Designing a minibinder against Archease

The binder covers a surface of Archease, from a Euryarchaeota archaeon, where a helix bearing acidic and aromatic side chains lies beside strands and loops. All structures and binding outcomes here come from computer prediction, and none has been measured in an experiment.

Target sequence: MGGRSAPPAAQNAINASCMMFAIGPRRKSTGNEIQMSERYETLEHTADIMIRAFGSTLEECMENAAYGMFDQMADLSSVEPVREYSLEVEGDDPAQLMVDLLSELLYLHDTEFVLLSEFKVKYDREVLNLTARGEPVDKNRHEMRAAIKAVSYHALEVSPDKGYATVLFDA

Starting binder: GPREARLRYFARQMEYGVLSPEQVELTLEMVEALNRGAREAFDEAYRRAEERGYDARHLVTVARVIRRAARR

Here is the predicted structure of the unmutated complex.
């Protein structure tokens, strides 16, 4: 069953709520918004991005988290998968492996100025191997979005048995 | 090369306000300790990061990323 959209009015509220969640860990009280009152005001802070990456295996969660991370930084539909990149991380803790993997990819992006749009992850005997494909940033073709500064441990969950992982990015 | 990439990364991290110069120094100490297999030096850098109120776990992540990048 493909269609899971809420009623039209609920979709509008959901879209606004998703935007609030995507932009960070701001204190959300009534209505998930920044608040001002006679007694206090919330101060602007660095906006963060939280994604939920779907997957029934660790590998799928990681592939989709990597895709989601890059899709926050640029519109990946315009990124051609013409160059290949490989990396390896070791470990036995799924959450630590997720942070390590995404941090490696972010480092590659920041230092080699590449956008990646395809990911294949294999995890075997405590070694995680990633192959990714993409291309160098081209400001004439690529629509850049948010800058991601770091991968956060806050609220990190890697639960393929529940069908997802959640990752927070400092943006 | 790898040295130049590391410098660009740290420059951007400091520009973002994610890492201070002291945190960069501690991260580099962790990288050197990992490269030499010097567990005591690594543990000392970790302890110092915690004593300063830094997120030592994050510095370890950065150190591991830099070390792996240099080995690729």
């Amino acid at each position: 069953m493909g269609g899971r959209s809420a009623p039209p009015a609920a979709q509008n509220a959901i879209n606004a709520s998703c935007m609030m969640f995507a932009i960070g860990p701001r204190r959300k009280s009534t209505g998930n918004e920044i608040q001002m009152s006679e007694r206090y005001e919330t101060l602007e802070h660095t906006a963060d991005i939280m994604i939920r990456a779907f997957g029934s295996t660790l590998e799928e969660c990681m592939e989709n988290a990597a895709y989601g991370m890059f899709d926050q930084m640029a519109d990946l539909s315009s990124v051609e998968p013409v160059r290949e990149y490989s990396l390896e991380v070791e470990g036995d803790d799924p959450a630590q492996l997720m942070v390590d993997l995404l941090s490696e990819l972010l480092y590659l992006h920041d230092t080699e100025f590449v956008l990646l749009s395809e990911f294949k992850v294999k995890y075997d005997r405590e070694v995680l191997n990633l192959t990714a494909r993409g291309e160098p940033v081209d400001k004439n073709r690529h629509e850049m979005r948010a800058a991601i500064k770091a991968v956060s441990y806050h609220a990190l969950e890697v639960s393929p048995d529940k069908g997802y992982a959640t990752v927070l990015f400092d943006a | 090369g790898p040295r130049e990439a590391r410098l660009r990364y740290f420059a951007r991290q400091m520009e973002y306000g994610v890492l201070s110069p002291e945190q960069v120094e501690l991260t580099l100490e962790m990288v050197e300790a990992l490269n030499r297999g010097a567990r005591e030096a690594f543990d000392e850098a970790y302890r110092r990061a915690e004593e300063r109120g830094y997120d030592a776990r994050h510095l370890v992540t950065v150190a591991r990323v830099i070390r792996r990048a240099a080995r690729r």

The binder has 72 residues, so any higher residue number belongs to the target. Its first and fourth helices face the target. Each variant makes two changes to the parent, meaning the best design so far.

1. What happens with Y9F and Y16Q, when binder Y9 rests against target Y107 and binder Y16 against target K149? The variant scores far below the parent and is dropped. It has no reliable predicted placement, so its contacts cannot be read. Losing the hydroxyl at position 9 or the ring at position 16 could be responsible.

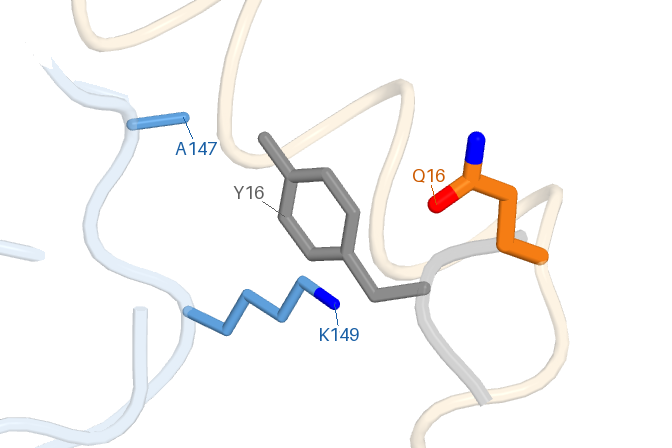
Y16Q is overlaid on the parent's pose near target A147 and K149, with the old side chain gray, the new one orange and target residues blue. Here and below, any dashes link polar atoms that lie close in one sampled model; some don't hold up in repeat predictions, and the text doesn't count them.

2. How does Y16Q fare alongside R68W, given that Y16 touches target K149, while R68 touches target V89 and forms salt bridges with D100 and E104? This pair is expected to hurt badly, and the parent stays. No trustworthy bound arrangement emerges. Tryptophan is bulky and cannot offset the charge of two acids, which may explain the loss.

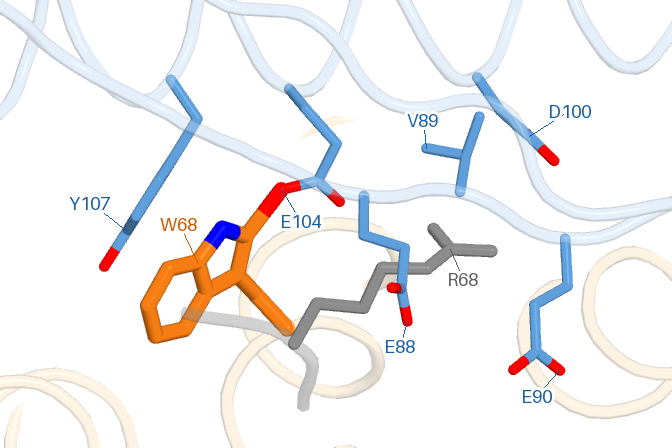
R68W is shown with target E88, V89, E90, D100, E104 and Y107.

3. R57 hydrogen-bonds to target Q96 and leans on Y153, and R72, at the binder's tip, forms a salt bridge with target E104. What do R57K and R72V do? The variant is predicted to bind more weakly and is set aside. K57 still touches Y153 but loses the hydrogen bond, and V72 makes no lasting contact. Either missing polar interaction could account for the decline.

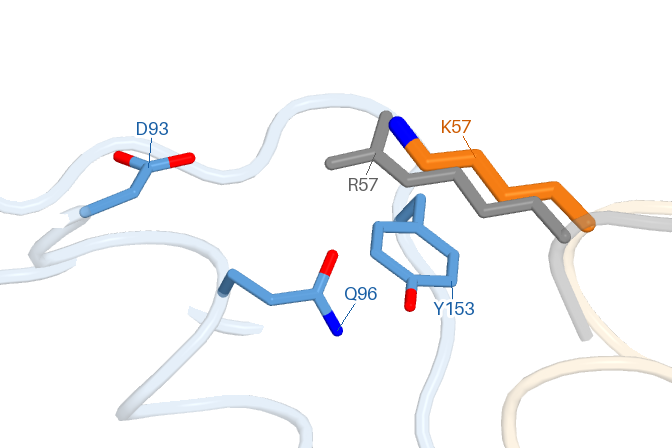
R57K is shown near target D93, Q96 and Y153.

4. What follows from T61V and R72Y, where T61 hydrogen-bonds to target Y153 and R72 pairs with target E104? The variant underperforms severely in silico, leaving the parent in place. Its position on the target is uncertain. Valine resembles threonine in size but has no hydroxyl, and tyrosine lacks arginine's charge, so the loss of polar partners is a plausible cause.

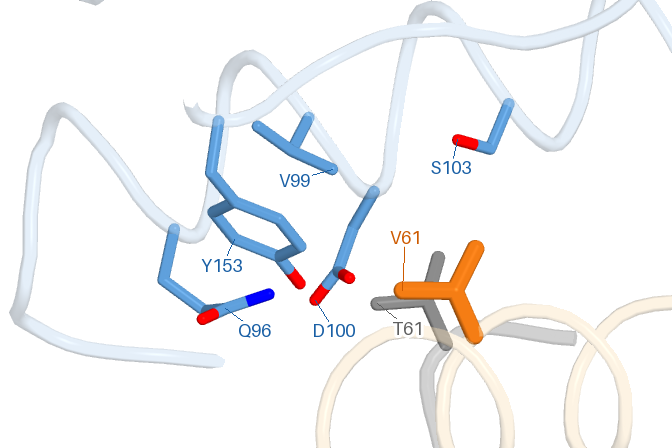
T61V is overlaid on the parent's pose among target Q96, V99, D100, S103 and Y153.

5. Y16 lies against target K149, while V60 in the fourth helix has no stable contact with the target. How do Y16Q and V60A combine? They are expected to help, and both are carried forward. Neither new residue holds a target contact. Elsewhere, binder Y9 gains contacts with target D110 and T111, while R8 leaves target F113 and Q13 loses its hydrogen bond to the K149 backbone. The first helix may settle differently, though the contacts do not clearly explain the gain. Y16Q is evidently tolerated here, which shifts suspicion toward its earlier companions, Y9F and R68W.

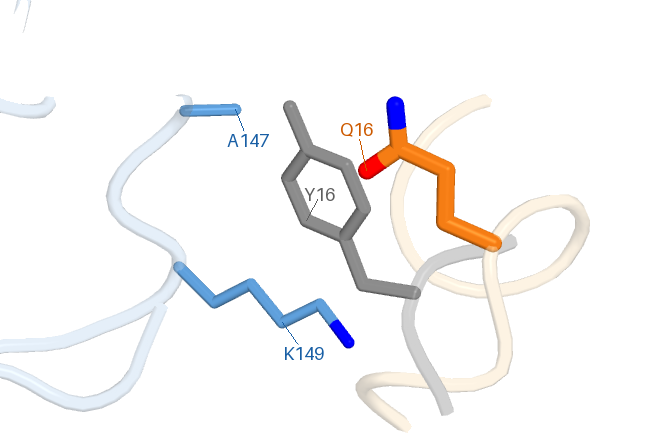
Y16Q is shown with target A147 and K149.

6. What about V65L and R72E, when V65 nestles among target S103, E104 and Y107, and R72 now touches target L87 as well as pairing with E104? Predicted binding is much weaker, so neither is kept. The model cannot place the binder reliably. Leucine may crowd a snug site, and glutamate would bring a negative charge toward an acid.

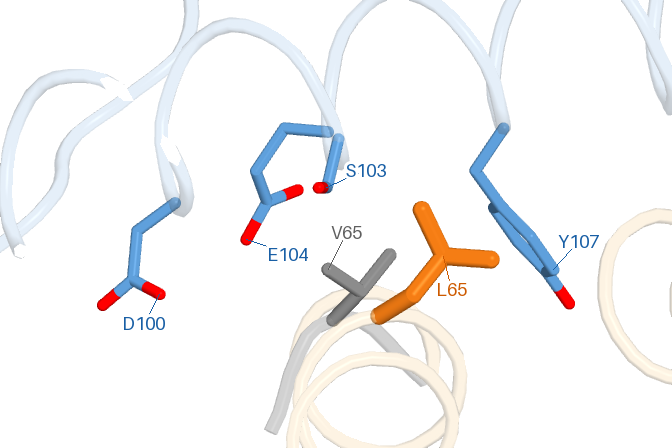
V65L is overlaid on the parent's pose beside target D100, S103, E104 and Y107.

7. R64 forms a salt bridge with target D100, and R72 meets target L87 and E104. Where do R64H and R72M leave the design? It scores far below the parent and is discarded. There is no dependable complex to inspect. Histidine is short and mostly uncharged at neutral pH, and methionine is neutral, so both salt bridges are probably lost.

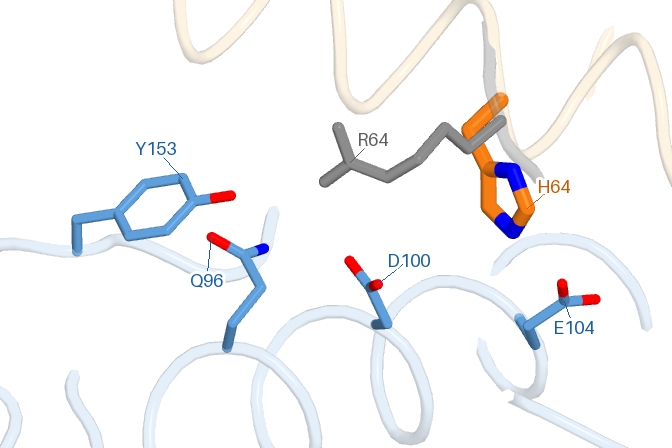
R64H is overlaid on the parent's pose with target Q96, D100, E104 and Y153.

8. What is the effect of Y9F and R68E, with Y9 now touching target Y107, D110 and T111, and R68 bridging target D100 and E104? The variant underperforms in silico, and the parent stands. F9 retains only Y107, and E68 sits against the similarly charged E104. Repulsion at position 68 and a smaller footprint at position 9 may both contribute.

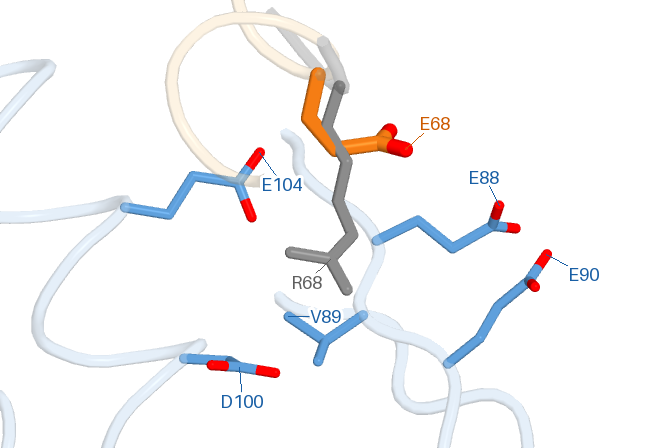
R68E is shown among target E88, V89, E90, D100 and E104.

9. V65 contacts target S103, E104 and Y107, and A69, a helical turn away, also meets Y107. How does the design respond to V65N and A69K? It is predicted to bind far more weakly, and the changes are dropped. No convincing placement is found. Small nonpolar side chains let a helix lie close to an aromatic ring, and a polar amide or a long charged lysine may spoil that fit.

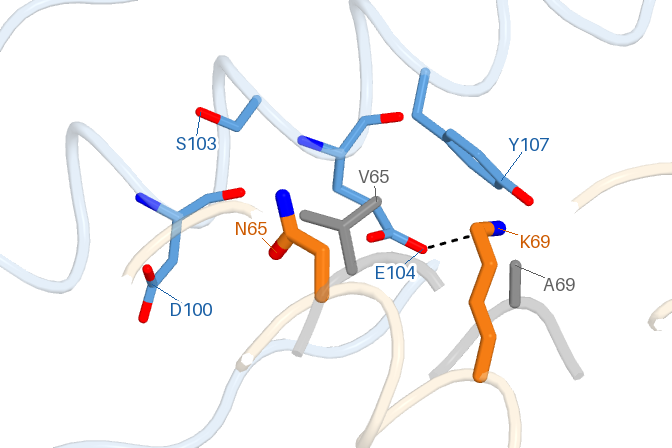
V65N and A69K are shown with target D100, S103, E104 and Y107.

10. What do A5M and R68K bring, where A5 touches target T111 and R68 pairs with both D100 and E104 of the target? This variant scores below the parent and is not retained. M5 reaches target E112 as well as T111. K68 keeps the E104 salt bridge and hydrogen-bonds to the backbone of target E88, but loses D100. Arginine's broad guanidinium group may span two acids better than lysine's single amine, although methionine could also carry a cost.

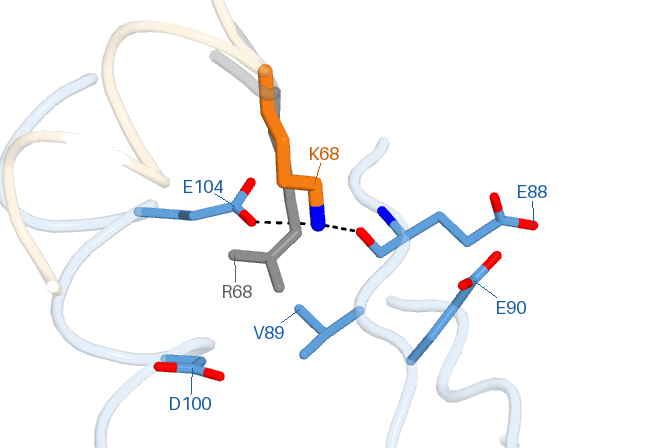
R68K is shown beside target E88, V89, E90, D100 and E104.

11. Neither L7 in the first helix nor R67 in the fourth makes a persistent target contact. What comes of L7E and R67W? The variant outperforms the parent in silico and takes its place. The new residues also stay clear of the target, but the binder shifts its position. Direct contacts do not explain the gain, which might reflect an adjustment within the binder's own helices.

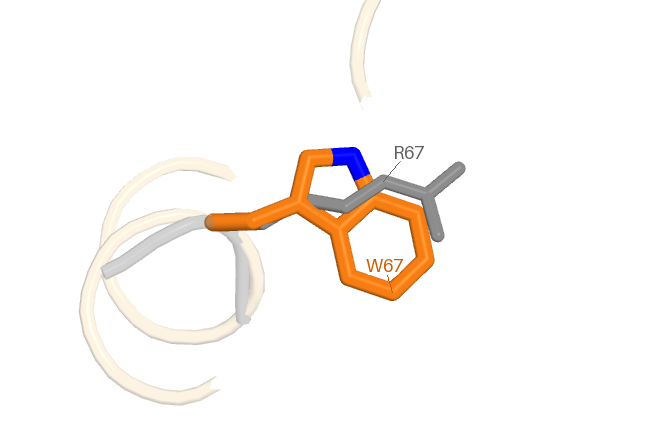
R67W is shown with no target residue near enough to draw.

12. How do R57G and I66P turn out, with R57 lying against target Y153 and I66 against target Y107? They are expected to hurt greatly and are left behind. The binder's placement becomes unreliable. Glycine is flexible and proline interrupts backbone hydrogen bonding, so besides removing packing surfaces they may destabilize the fourth helix.

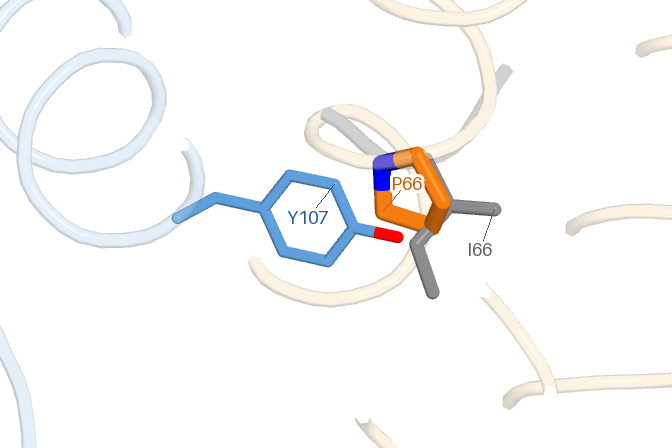
I66P is overlaid on the parent's pose next to target Y107.

13. R8 only grazes target T111, while Y9 rests on target Y107, D110 and T111. What happens with R8I and Y9W? The variant is predicted to bind more tightly and becomes the parent. I8 has no lasting target contact, whereas W9 keeps the tyrosine's partners and adds a hydrogen bond to D110. The binder shifts again, bringing T61 against target V99 and R64 against target Q96. Tryptophan's wide ring and NH donor plausibly suit this partly aromatic, partly polar patch, but the pair does not separate the two changes.

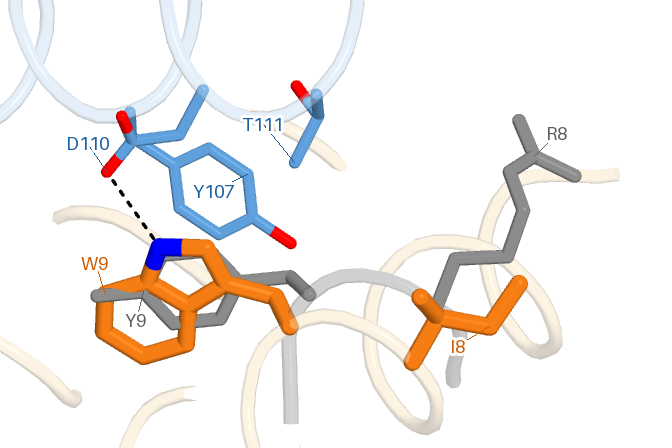
Y9W and R8I are shown with target Y107, D110 and T111.

14. What results from I8R and A45V, when neither I8 nor A45, in the third helix, steadily touches the target? The variant scores about level with the parent, which is retained. Neither new residue makes a stable contact, and binder T61 loses its contact with target V99. Restoring arginine with so little effect suggests that W9 mattered more than I8 in the previous gain, though A45V clouds the comparison.

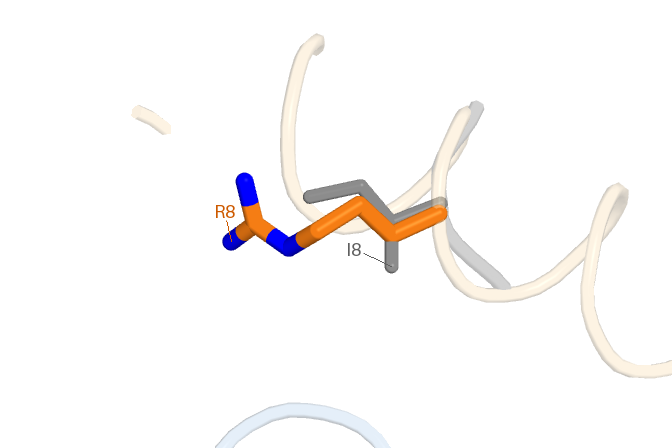
I8R is shown with no target residue close enough to appear.

15. R64 touches target Q96 and pairs with D100, while R72 touches target L87 and pairs with E104. How do R64Q and R72M compare? The variant falls far below the parent in silico and is dropped. Its contacts cannot be assigned with confidence. Glutamine can form hydrogen bonds, but neither replacement is positive, which again points to charge pairing along the target's acidic helix.

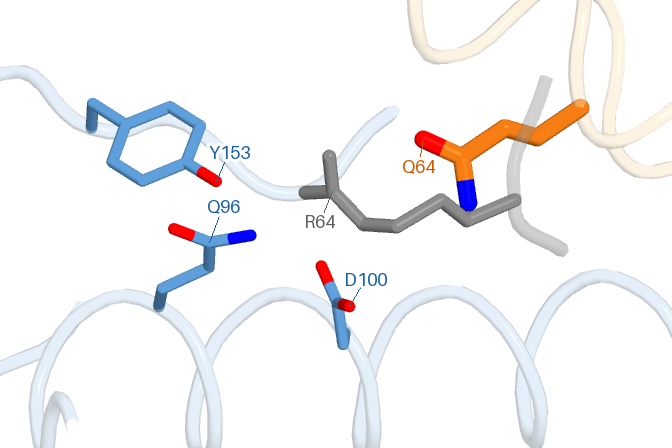
R64Q is overlaid on the parent's pose near target Q96, D100 and Y153.

16. What of A5H and R64L, where A5 just brushes target Y107 and T111, and R64 engages target Q96 and D100? Much weaker binding is predicted, so the parent stays. The model settles on no credible arrangement. Leucine cannot pair with D100, which may be costly even with R72 intact, and histidine could crowd the first helix against the target.

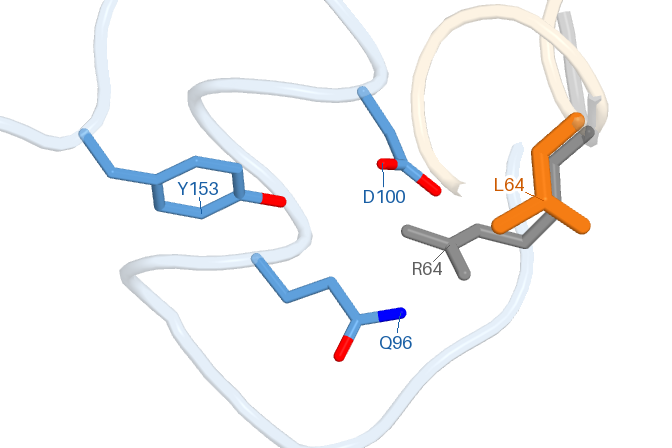
R64L is overlaid on the parent's pose beside target Q96, D100 and Y153.

17. With R64 meeting target Q96 and D100, and I66 resting on target Y107, what do R64N and I66L do? The pair is expected to hurt and is not adopted. N64 loses the arginine's partners and only skims target E104, L66 still meets Y107, and binder T61 comes away from target V99. The missing salt bridge is the likelier cause, consistent with the other replacements at position 64, though leucine's shape may also matter.

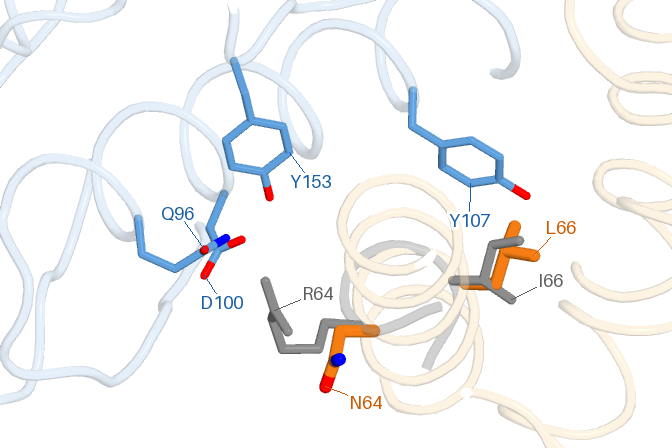
R64N and I66L are shown with target Q96, D100, Y107 and Y153.

The best design is variant 13, which carries L7E, R8I, Y9W, Y16Q, V60A and R67W. It scores far above the starting binder, and its interface is predicted with confidence.

Final binder: GPREAREIWFARQMEQGVLSPEQVELTLEMVEALNRGAREAFDEAYRRAEERGYDARHLATVARVIWRAARR

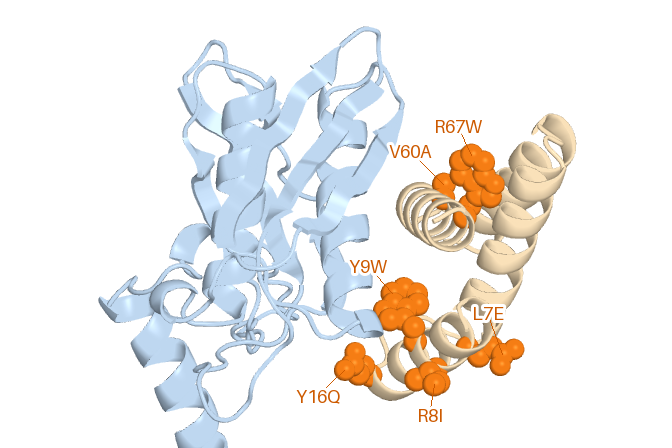
The whole final complex shows the target in pale blue and the binder in pale orange, with side chains that differ from the start as orange spheres.

Because changes came in pairs, lessons about single positions are inferences. The predictions favor a row of binder arginines along the target's acids: R57 with D93, R64 with D100, R68 with D100 and E104, and R72 with E104. Beside them, they favor nonpolar binder residues V65, I66 and A69 around target Y107, and a small hydroxyl-bearing T61 that touches target V99 and D100 and hydrogen-bonds to Y153. On the first helix, they favor a large aromatic hydrogen-bond donor, W9, against target Y107, D110 and T111. Binder R12 bonds to the D110 backbone and V18 touches target K149, but neither was varied.

Positions without direct contacts, such as 7, 8, 60 and 67, appear to leave room for useful change. The predictions argue against neutralizing or reversing the arginine row, assuming lysine can stand in for it, putting phenylalanine at position 9, placing larger or polar side chains at 65 and 69, and introducing glycine or proline into the fourth helix.